User: A tryptophan on a target strand lies against this minibinder. What are the two proteins?

The target, a nuclear transport factor 2 family protein from Oxalobacteraceae: MGTYISVRGWIACHEESVPQIKAVISSFIVRAEDYGFDAELAEMYNQGWVIPDTHINWTHYIFYGADIRIQRLGYIRDQLKTLSKEIKYSEDEISINLTGIFHADHEDGTESYVWKLADGEFHEEKQIIALSLYGDPS

The starting binder: GEKEEALHAYASELMRVYFPEVRRRNRELDAQADDDSERGVFERHPPLRRAALLQIHAELQAYAAYLNQ

Predicted complex (target, then binder):
Amino acid sequence: MGTYISVRGWIACHEESVPQIKAVISSFIVRAEDYGFDAELAEMYNQGWVIPDTHINWTHYIFYGADIRIQRLGYIRDQLKTLSKEIKYSEDEISINLTGIFHADHEDGTESYVWKLADGEFHEEKQIIALSLYGDPS
Amino acid sequence: GEKEEALHAYASELMRVYFPEVRRRNRELDAQADDDSERGVFERHPPLRRAALLQIHAELQAYAAYLNQ
């Protein structure tokens, strides 16, 4: 019996960054053992990425959605860290970092994360609902 | 710009509205299943989860068209 956390969110990027984003995501498959599983499960969890065929105005949105066994949470979190710090689109006109917001919510509601990608950085806000700390008085 | 910020805010709002219903549906599917493996859980959820994400994208496209009027 496993415990699951629901991860979902979006990344906004320049359309020309999409191939590099795909490459970073794929590169994590060979790192699966660092997170306690094998390449087949890593490939499975990578299928949680949804990359629409079209951009909106000048922005391409990329989505993630999956219920992940809690021990594997770092696999997706580290992909986001790497994406935010490494993917930059630079051209004569401007340099564009990724922007994005993700939520990761424990299935029993006891903890959640908000992950933000901005300015080439990765930020995590963890919220622990302290029901287990207070105990059941009954 | 302002339009891009509005799109980002709307993407987050759509996620906030859509995913509780997706999660409820996924829990209903889990209650009917006896395969609690990582693969079993993941495979039960992808079609509903992908469809919701693609619907969110379609709504973002419509909102962008509205902002561009």
């Amino acid at each position: 019996m496993g415990t699951y956390i629901s991860v979902r969110g979006w990344i906004a990027c320049h359309e020309e960054s999409v191939p590099q984003i795909k490459a970073v995501i794929s590169s994590f498959i060979v790192r699966a053992e660092d997170y306690g599983f094998d390449a087949e499960l890593a490939e499975m969890y990578n299928q949680g990425w949804v990359i629409p065929d079209t951009h909106i105005n000048w922005t391409h949105y990329i989505f993630y959605g999956a219920d992940i066994r809690i021990q594997r949470l770092g696999y997706i979190r580290d992909q986001l860290k790497t994406l935010s710090k490494e993917i930059k689109y630079s051209e004569d006109e401007i340099s564009i970092n990724l922007t994005g917001i993700f939520h990761a919510d424990h299935e029993d509601g006891t903890e959640s994360y908000v992950w933000k990608l901005a300015d080439g950085e990765f930020h995590e806000e963890k919220q622990i609902i302290a029901l287990s700390l207070y105990g059941d008085p009954s | 710009g302002e339009k891009e910020e509005a799109l980002h805010a709307y993407a987050s709002e759509l996620m906030r509205v859509y995913f509780p219903e997706v999660r409820r549906r996924n829990r209903e599917l889990d209650a009917q299943a006896d395969d609690d493996s990582e693969r079993g859980v993941f495979e039960r959820h992808p079609p509903l989860r992908r469809a919701a994400l693609l619907q969110i994208h379609a709504e973002l496209q419509a909102y962008a068209a509205y902002l561009n009027q």

Expert: That tryptophan is the target's Trp10, and the binder's first helix covers it. The second helix runs past the target's Phe63 and Val50 and reaches Tyr45 and Arg72. All structures and binding effects here are computed, and none of these binders has been made or tested.

User: What do the substitutions D36S and E38H do?

Expert: Predicted affinity falls sharply. Binder Asp36, in the loop, and Glu38, in the second helix, both make backbone hydrogen bonds to target Tyr4. Glu38 also hydrogen-bonds to target Tyr45 and forms a salt bridge with Arg72. Ser36 holds no steady contact and His38 only grazes Tyr4, so this end seems to loosen. The starting binder remains the best design so far.

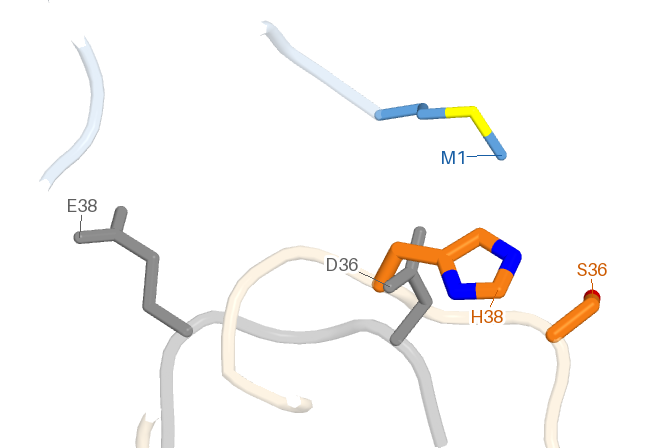
E38H and D36S near target Met1, with the old binder overlaid on the new pose, old side chains gray, new ones orange and target residues blue. Each close-up shows one of several predicted models, with close polar atoms joined by dashes; the description keeps to bonds found in a majority of the models.

User: What about M15T with L54M?

Expert: This variant is expected to be a weaker binder and is dropped. In the first helix, Met15 lies against target Gly9, Trp10 and Phe63, whereas the shorter threonine just brushes Arg8 and Trp10. In the second, Met54 keeps leucine's contact with target Val50 and adds Pro52. Lost reach at 15 is the likelier cause.

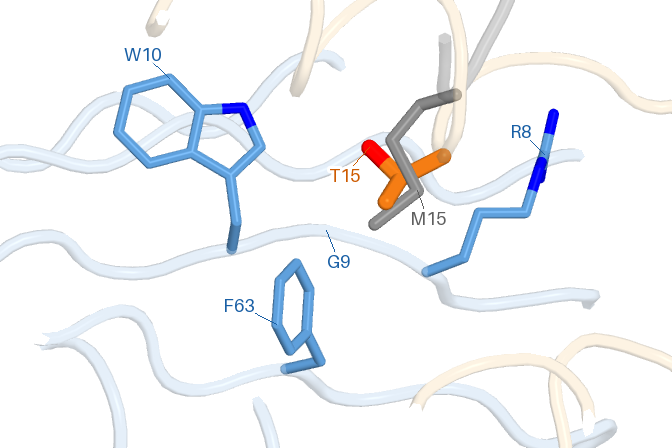
M15T beside target Arg8, Gly9, Trp10 and Phe63.

User: And S12F with F19K?

Expert: Predicted binding is greatly reduced, so neither stays. Binder Ser12 hydrogen-bonds to target Trp10, which a phenylalanine side chain cannot do. Further along the first helix, Phe19 rests on target Arg8, whose positive charge may be unwelcoming to lysine. Neither replacement finds a lasting partner.

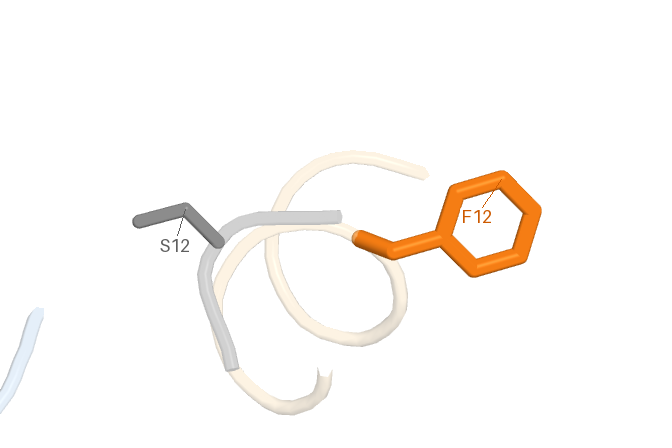
S12F, with the old binder overlaid on the new pose and no target residue near enough to draw.

User: How do A11Y and E38K fare?

Expert: They are expected to hurt badly and are discarded. Binder Ala11 touches target Trp10, where tyrosine may be too bulky, and Lys38 would put a positive charge where glutamate pairs with target Arg72. Both explanations are tentative, because the variant's placement on the target cannot be predicted reliably.

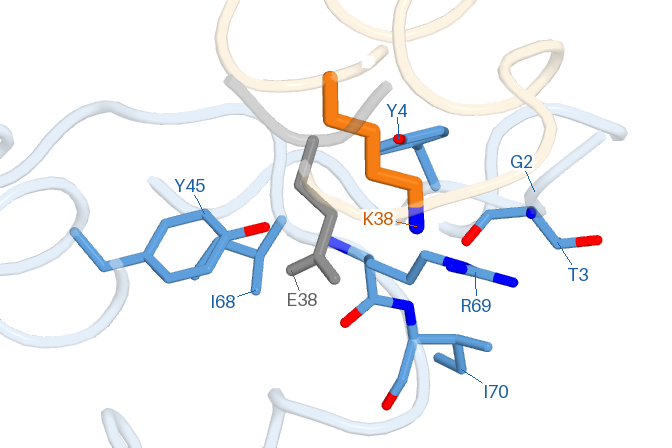
E38K overlaid on the earlier design's pose, near target Tyr4, Tyr45 and Arg69.

User: What happens with E38Q and H45R?

Expert: Predicted affinity drops steeply, and the start is kept. Binder Arg45 replaces histidine's hydrogen bond to target Asp67 with salt bridges to Asp67 and Glu107. However, the binder shifts, Gln38 holds none of glutamate's contacts, and binder Arg39 leaves target Met44. The new charge pairs may come at the expense of the surrounding fit.

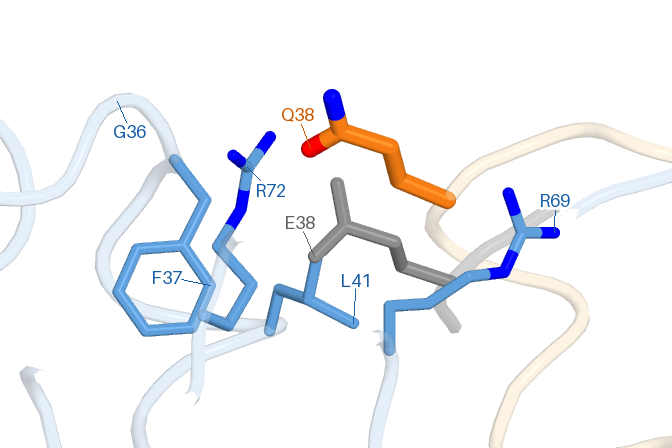
E38Q near target Leu41, Arg69 and Arg72, with the old binder overlaid on the new pose.

User: And F19L with E38D?

Expert: The result is expected to be a much weaker binder and is set aside. Binder Leu19 still meets target Arg8. Asp38 loses target Tyr4, but keeps the bonds to Tyr45 and Arg72 and adds a salt bridge to Arg69. These contacts do not explain so large a loss.

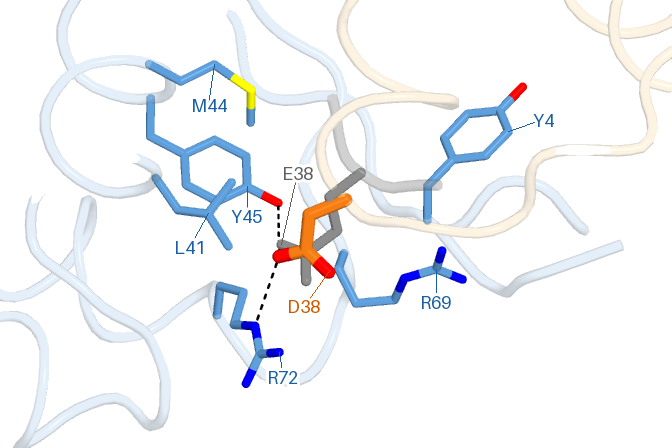
E38D among target Tyr4, Leu41, Tyr45, Arg69 and Arg72.

User: What do H57E and L60Y do in the second helix?

Expert: They greatly reduce predicted binding and are not kept. Binder His57 fits against target Pro52, Ile56 and Phe63, and glutamate loses Ile56. Tyr60 gains Ile56 and a hydrogen bond to target Tyr61 but gives up leucine's contact with Phe63. This largely nonpolar patch may take poorly to a charge, a larger ring, or both.

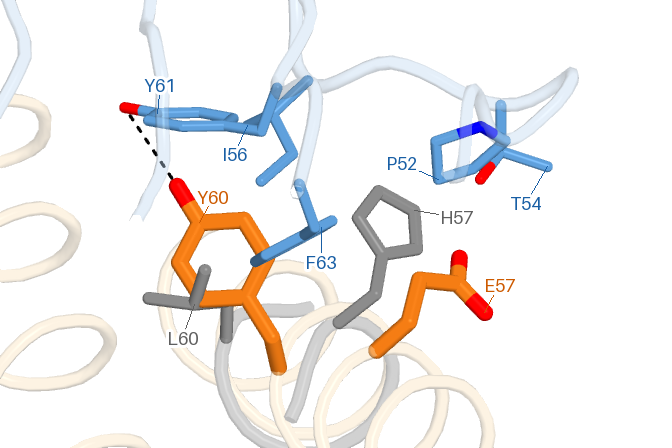
H57E and L60Y against target Pro52, Ile56, Tyr61 and Phe63.

User: How about S12N with R49Q?

Expert: Predicted binding is improved, making this the best design so far. Binder Asn12 keeps serine's hydrogen bond to target Trp10 and also leans against that residue. In the second helix, Arg49 lies on target Gly65 and Ala66, while glutamine keeps Ala66 and hydrogen-bonds to Asp67. Either amide could account for the gain.

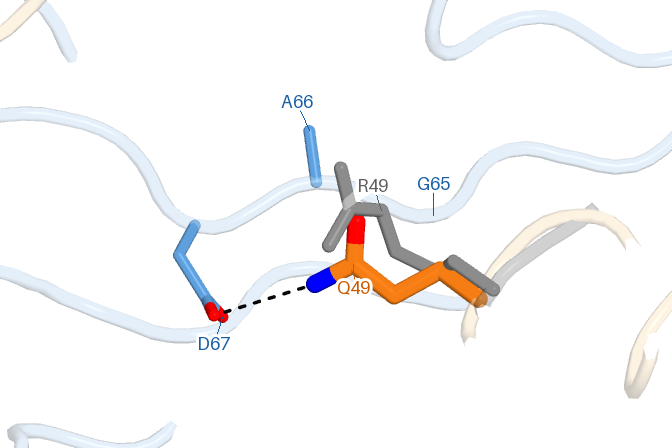
R49Q beside target Gly65, Ala66 and Asp67.

User: And A11L with P46Q?

Expert: Predicted affinity rises, and both join Asn12 and Gln49 in the best design so far. Binder Ala11 touches only target Trp10, but leucine also reaches Tyr61 and Phe63, plausibly filling space among the three rings. Binder Pro46 has no steady partner, whereas glutamine hydrogen-bonds to the backbone of target Gly65 and rests on Ala66. Meanwhile, binder Met15 moves from Trp10 and Phe63 toward Arg8. The two substitutions' shares cannot be separated.

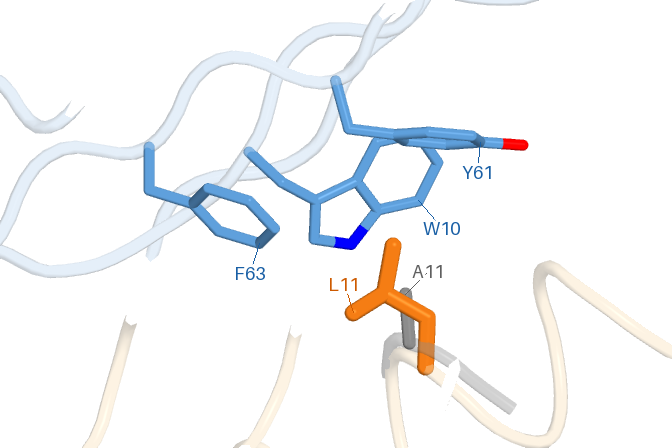
A11L among target Trp10, Tyr61 and Phe63.

User: What does R27Q with L54M do to that design?

Expert: Predicted binding is essentially unchanged, so neither is adopted. Gln27, in the first helix, loses arginine's hydrogen bond to the backbone of target Glu107, and Met54 touches target Val50 as leucine does. Seeing L54M tolerated here points further toward M15T as the cause of the earlier loss.

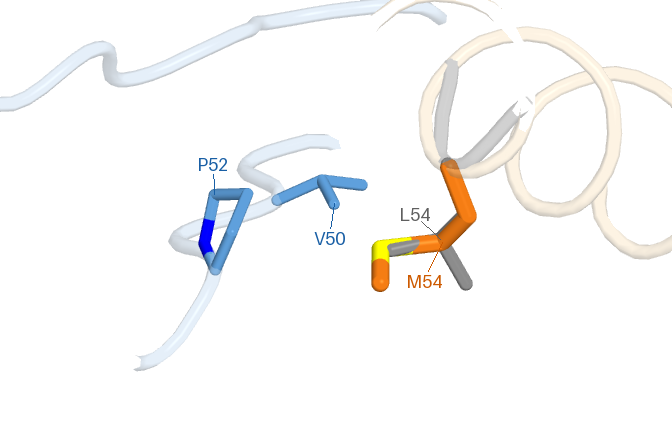
L54M near target Val50 and Pro52.

User: And R23F with R27I?

Expert: Predicted affinity holds about level, and the arginines stay. Both hydrogen-bond to the backbone of target Glu107. Binder Phe23 lies on target Ser6 and Arg8 instead, and Ile27 has no steady partner. Those bonds appear dispensable, though the new ring may compensate.

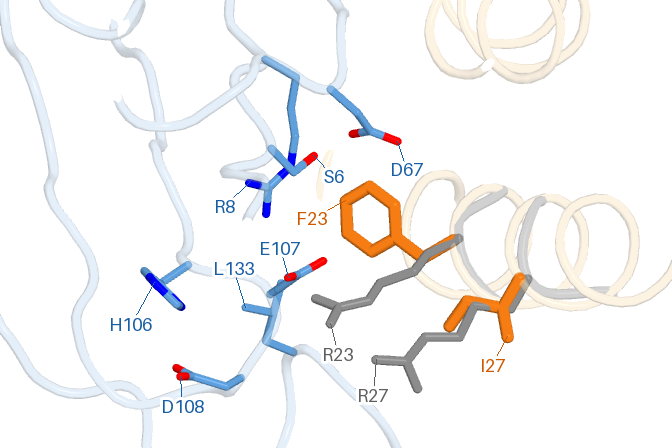
R23F and R27I near target Ser6, Arg8 and Glu107.

User: What comes of F19R and E38V?

Expert: The pair is expected neither to help nor to hurt, and is left out. Binder Arg19 sits near the like charge of target Arg8 but forms a salt bridge with Asp105. Val38 stays against target Tyr45 and Arg69 without glutamate's hydrogen bond or salt bridge. An acid at 38 therefore seems not to be essential, at least in this design with Arg19 present.

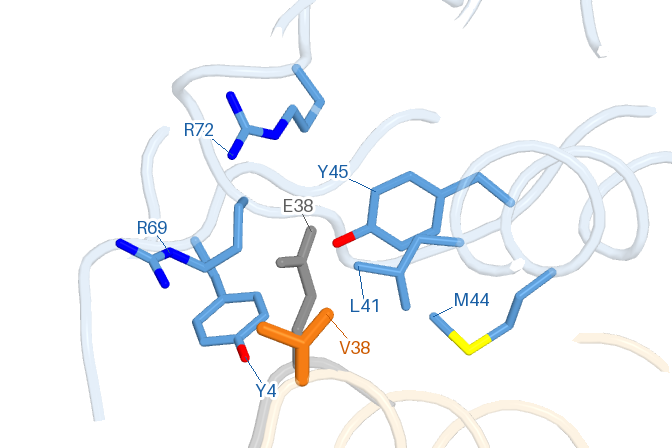
E38V near target Tyr45, Arg69 and Arg72.

User: How do E4L and Q49L compare?

Expert: Predicted binding stays much the same, and neither is retained. Early in the first helix, Glu4 skims target Thr59 and leucine skims Tyr61. In the best design so far, Gln49 lies on target Gly65 and Ala66 without its earlier hydrogen bond. Leucine keeps Ala66, suggesting that an amide is optional here.

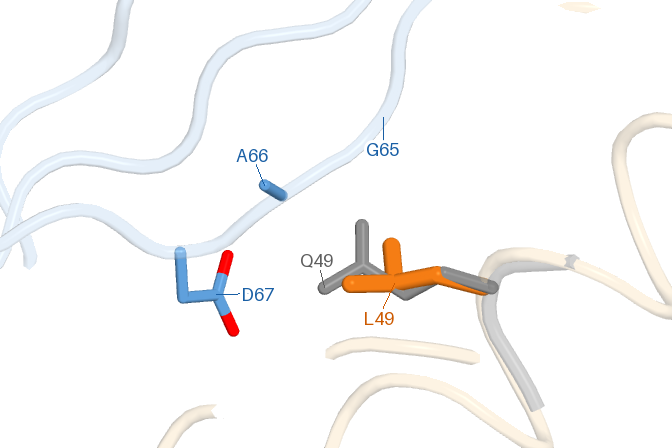
Q49L beside target Gly65, Ala66 and Asp67.

User: And L11K with L53I?

Expert: Predicted affinity falls, so both leucines stay. Binder Lys11 keeps target Trp10 and Tyr61 but loses Phe63, and neighboring Asn12 lets go of Trp10. Ile53, in the second helix, meets target Val50 and Phe63 just as leucine does. A charge among the aromatic rings is the likelier problem, though isoleucine's branching could contribute.

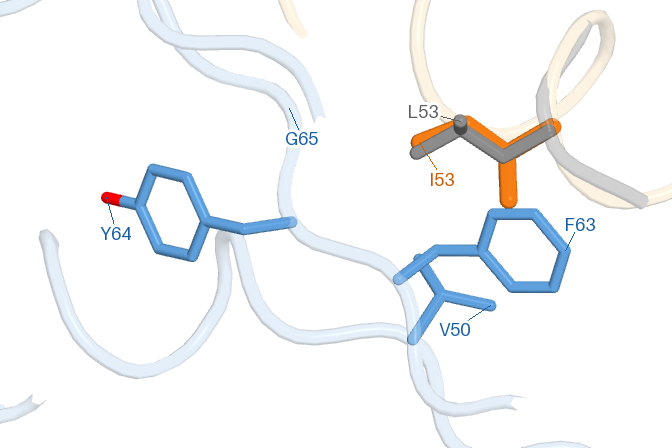
L53I near target Val50 and Phe63.

User: What about P20V with Q55R?

Expert: Predicted binding is about unchanged, and the variant is passed over. Neither binder position, 20 in the first helix or 55 in the second, holds a steady target contact before or after, which fits the lack of effect.

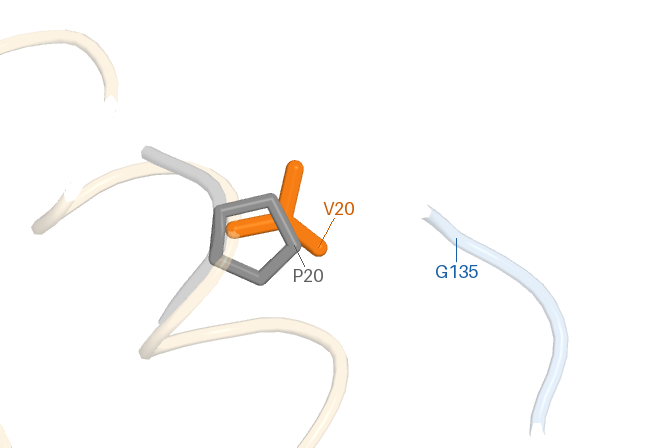
P20V near target Gly135.

User: And P20Y with R24S?

Expert: This is expected to bind about as well as the best design so far, which stands. Binder Tyr20 reaches target Tyr134, which proline does not, but with no evident benefit. Position 24, also in the first helix, has no steady partner as arginine or serine.

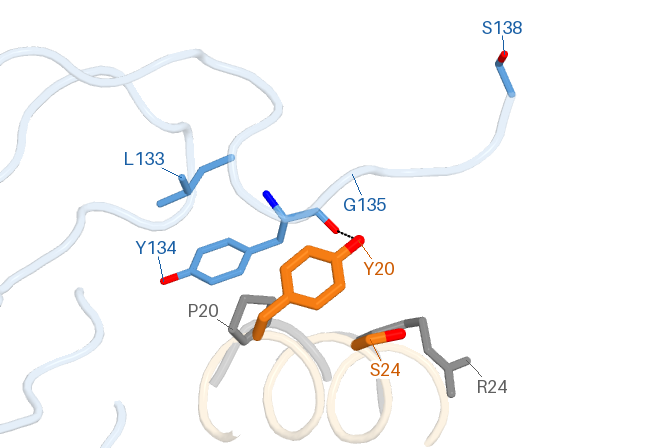
P20Y and R24S near target Leu133, Tyr134 and Gly135.

User: What do E4M and L53A do?

Expert: They leave predicted affinity about where it is and are not carried forward. Binder Met4 only grazes target Thr59 and Tyr61. Ala53 still touches target Val50 and Phe63 despite its small size, and binder Met15 regains Trp10 and Phe63, perhaps offsetting the lost bulk.

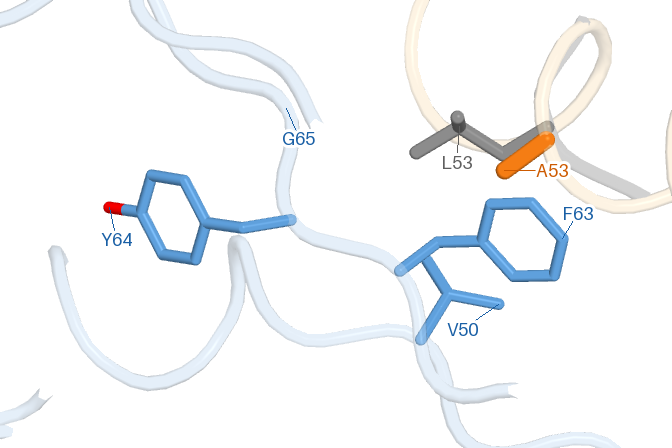
L53A near target Val50 and Phe63.

User: Which design is best overall, and what does this target want?

Expert: The best carries A11L, S12N, P46Q and R49Q. It is expected to be a much stronger binder than the start, and its interface is predicted with confidence.

Its sequence: GEKEEALHAYLNELMRVYFPEVRRRNRELDAQADDDSERGVFERHQPLQRAALLQIHAELQAYAAYLNQ

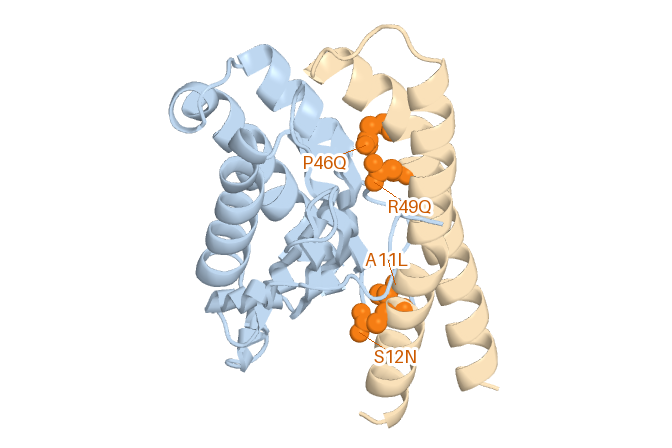
The final complex, with the target pale blue, the binder pale orange and side chains that differ from the start as orange spheres.

The predictions favor covering the target's aromatic patch of Trp10, Tyr61 and Phe63. That means a medium-sized nonpolar side chain such as leucine at binder position 11, a small hydrogen-bonding one such as asparagine at 12, and methionine's reach at 15. Along the second helix, they favor glutamine at 46 to meet the backbone of target Gly65, glutamine or leucine at 49 over Ala66, and keeping His57 and Leu60 near target Ile56. Binder Glu38 and Phe42 cover target Tyr45, although valine can serve at 38 alongside Arg19. Binder positions 4, 20, 23, 24, 27, 54 and 55 appear tolerant.

The predictions argue against tyrosine or lysine at 11, phenylalanine at 12, threonine at 15, glutamate at 57 with tyrosine at 60, and histidine, lysine, glutamine or aspartate at 38. Since every substitution comes paired with another, these preferences are inferences. Across the variants, a preserved fit tracks predicted binding better than added salt bridges do.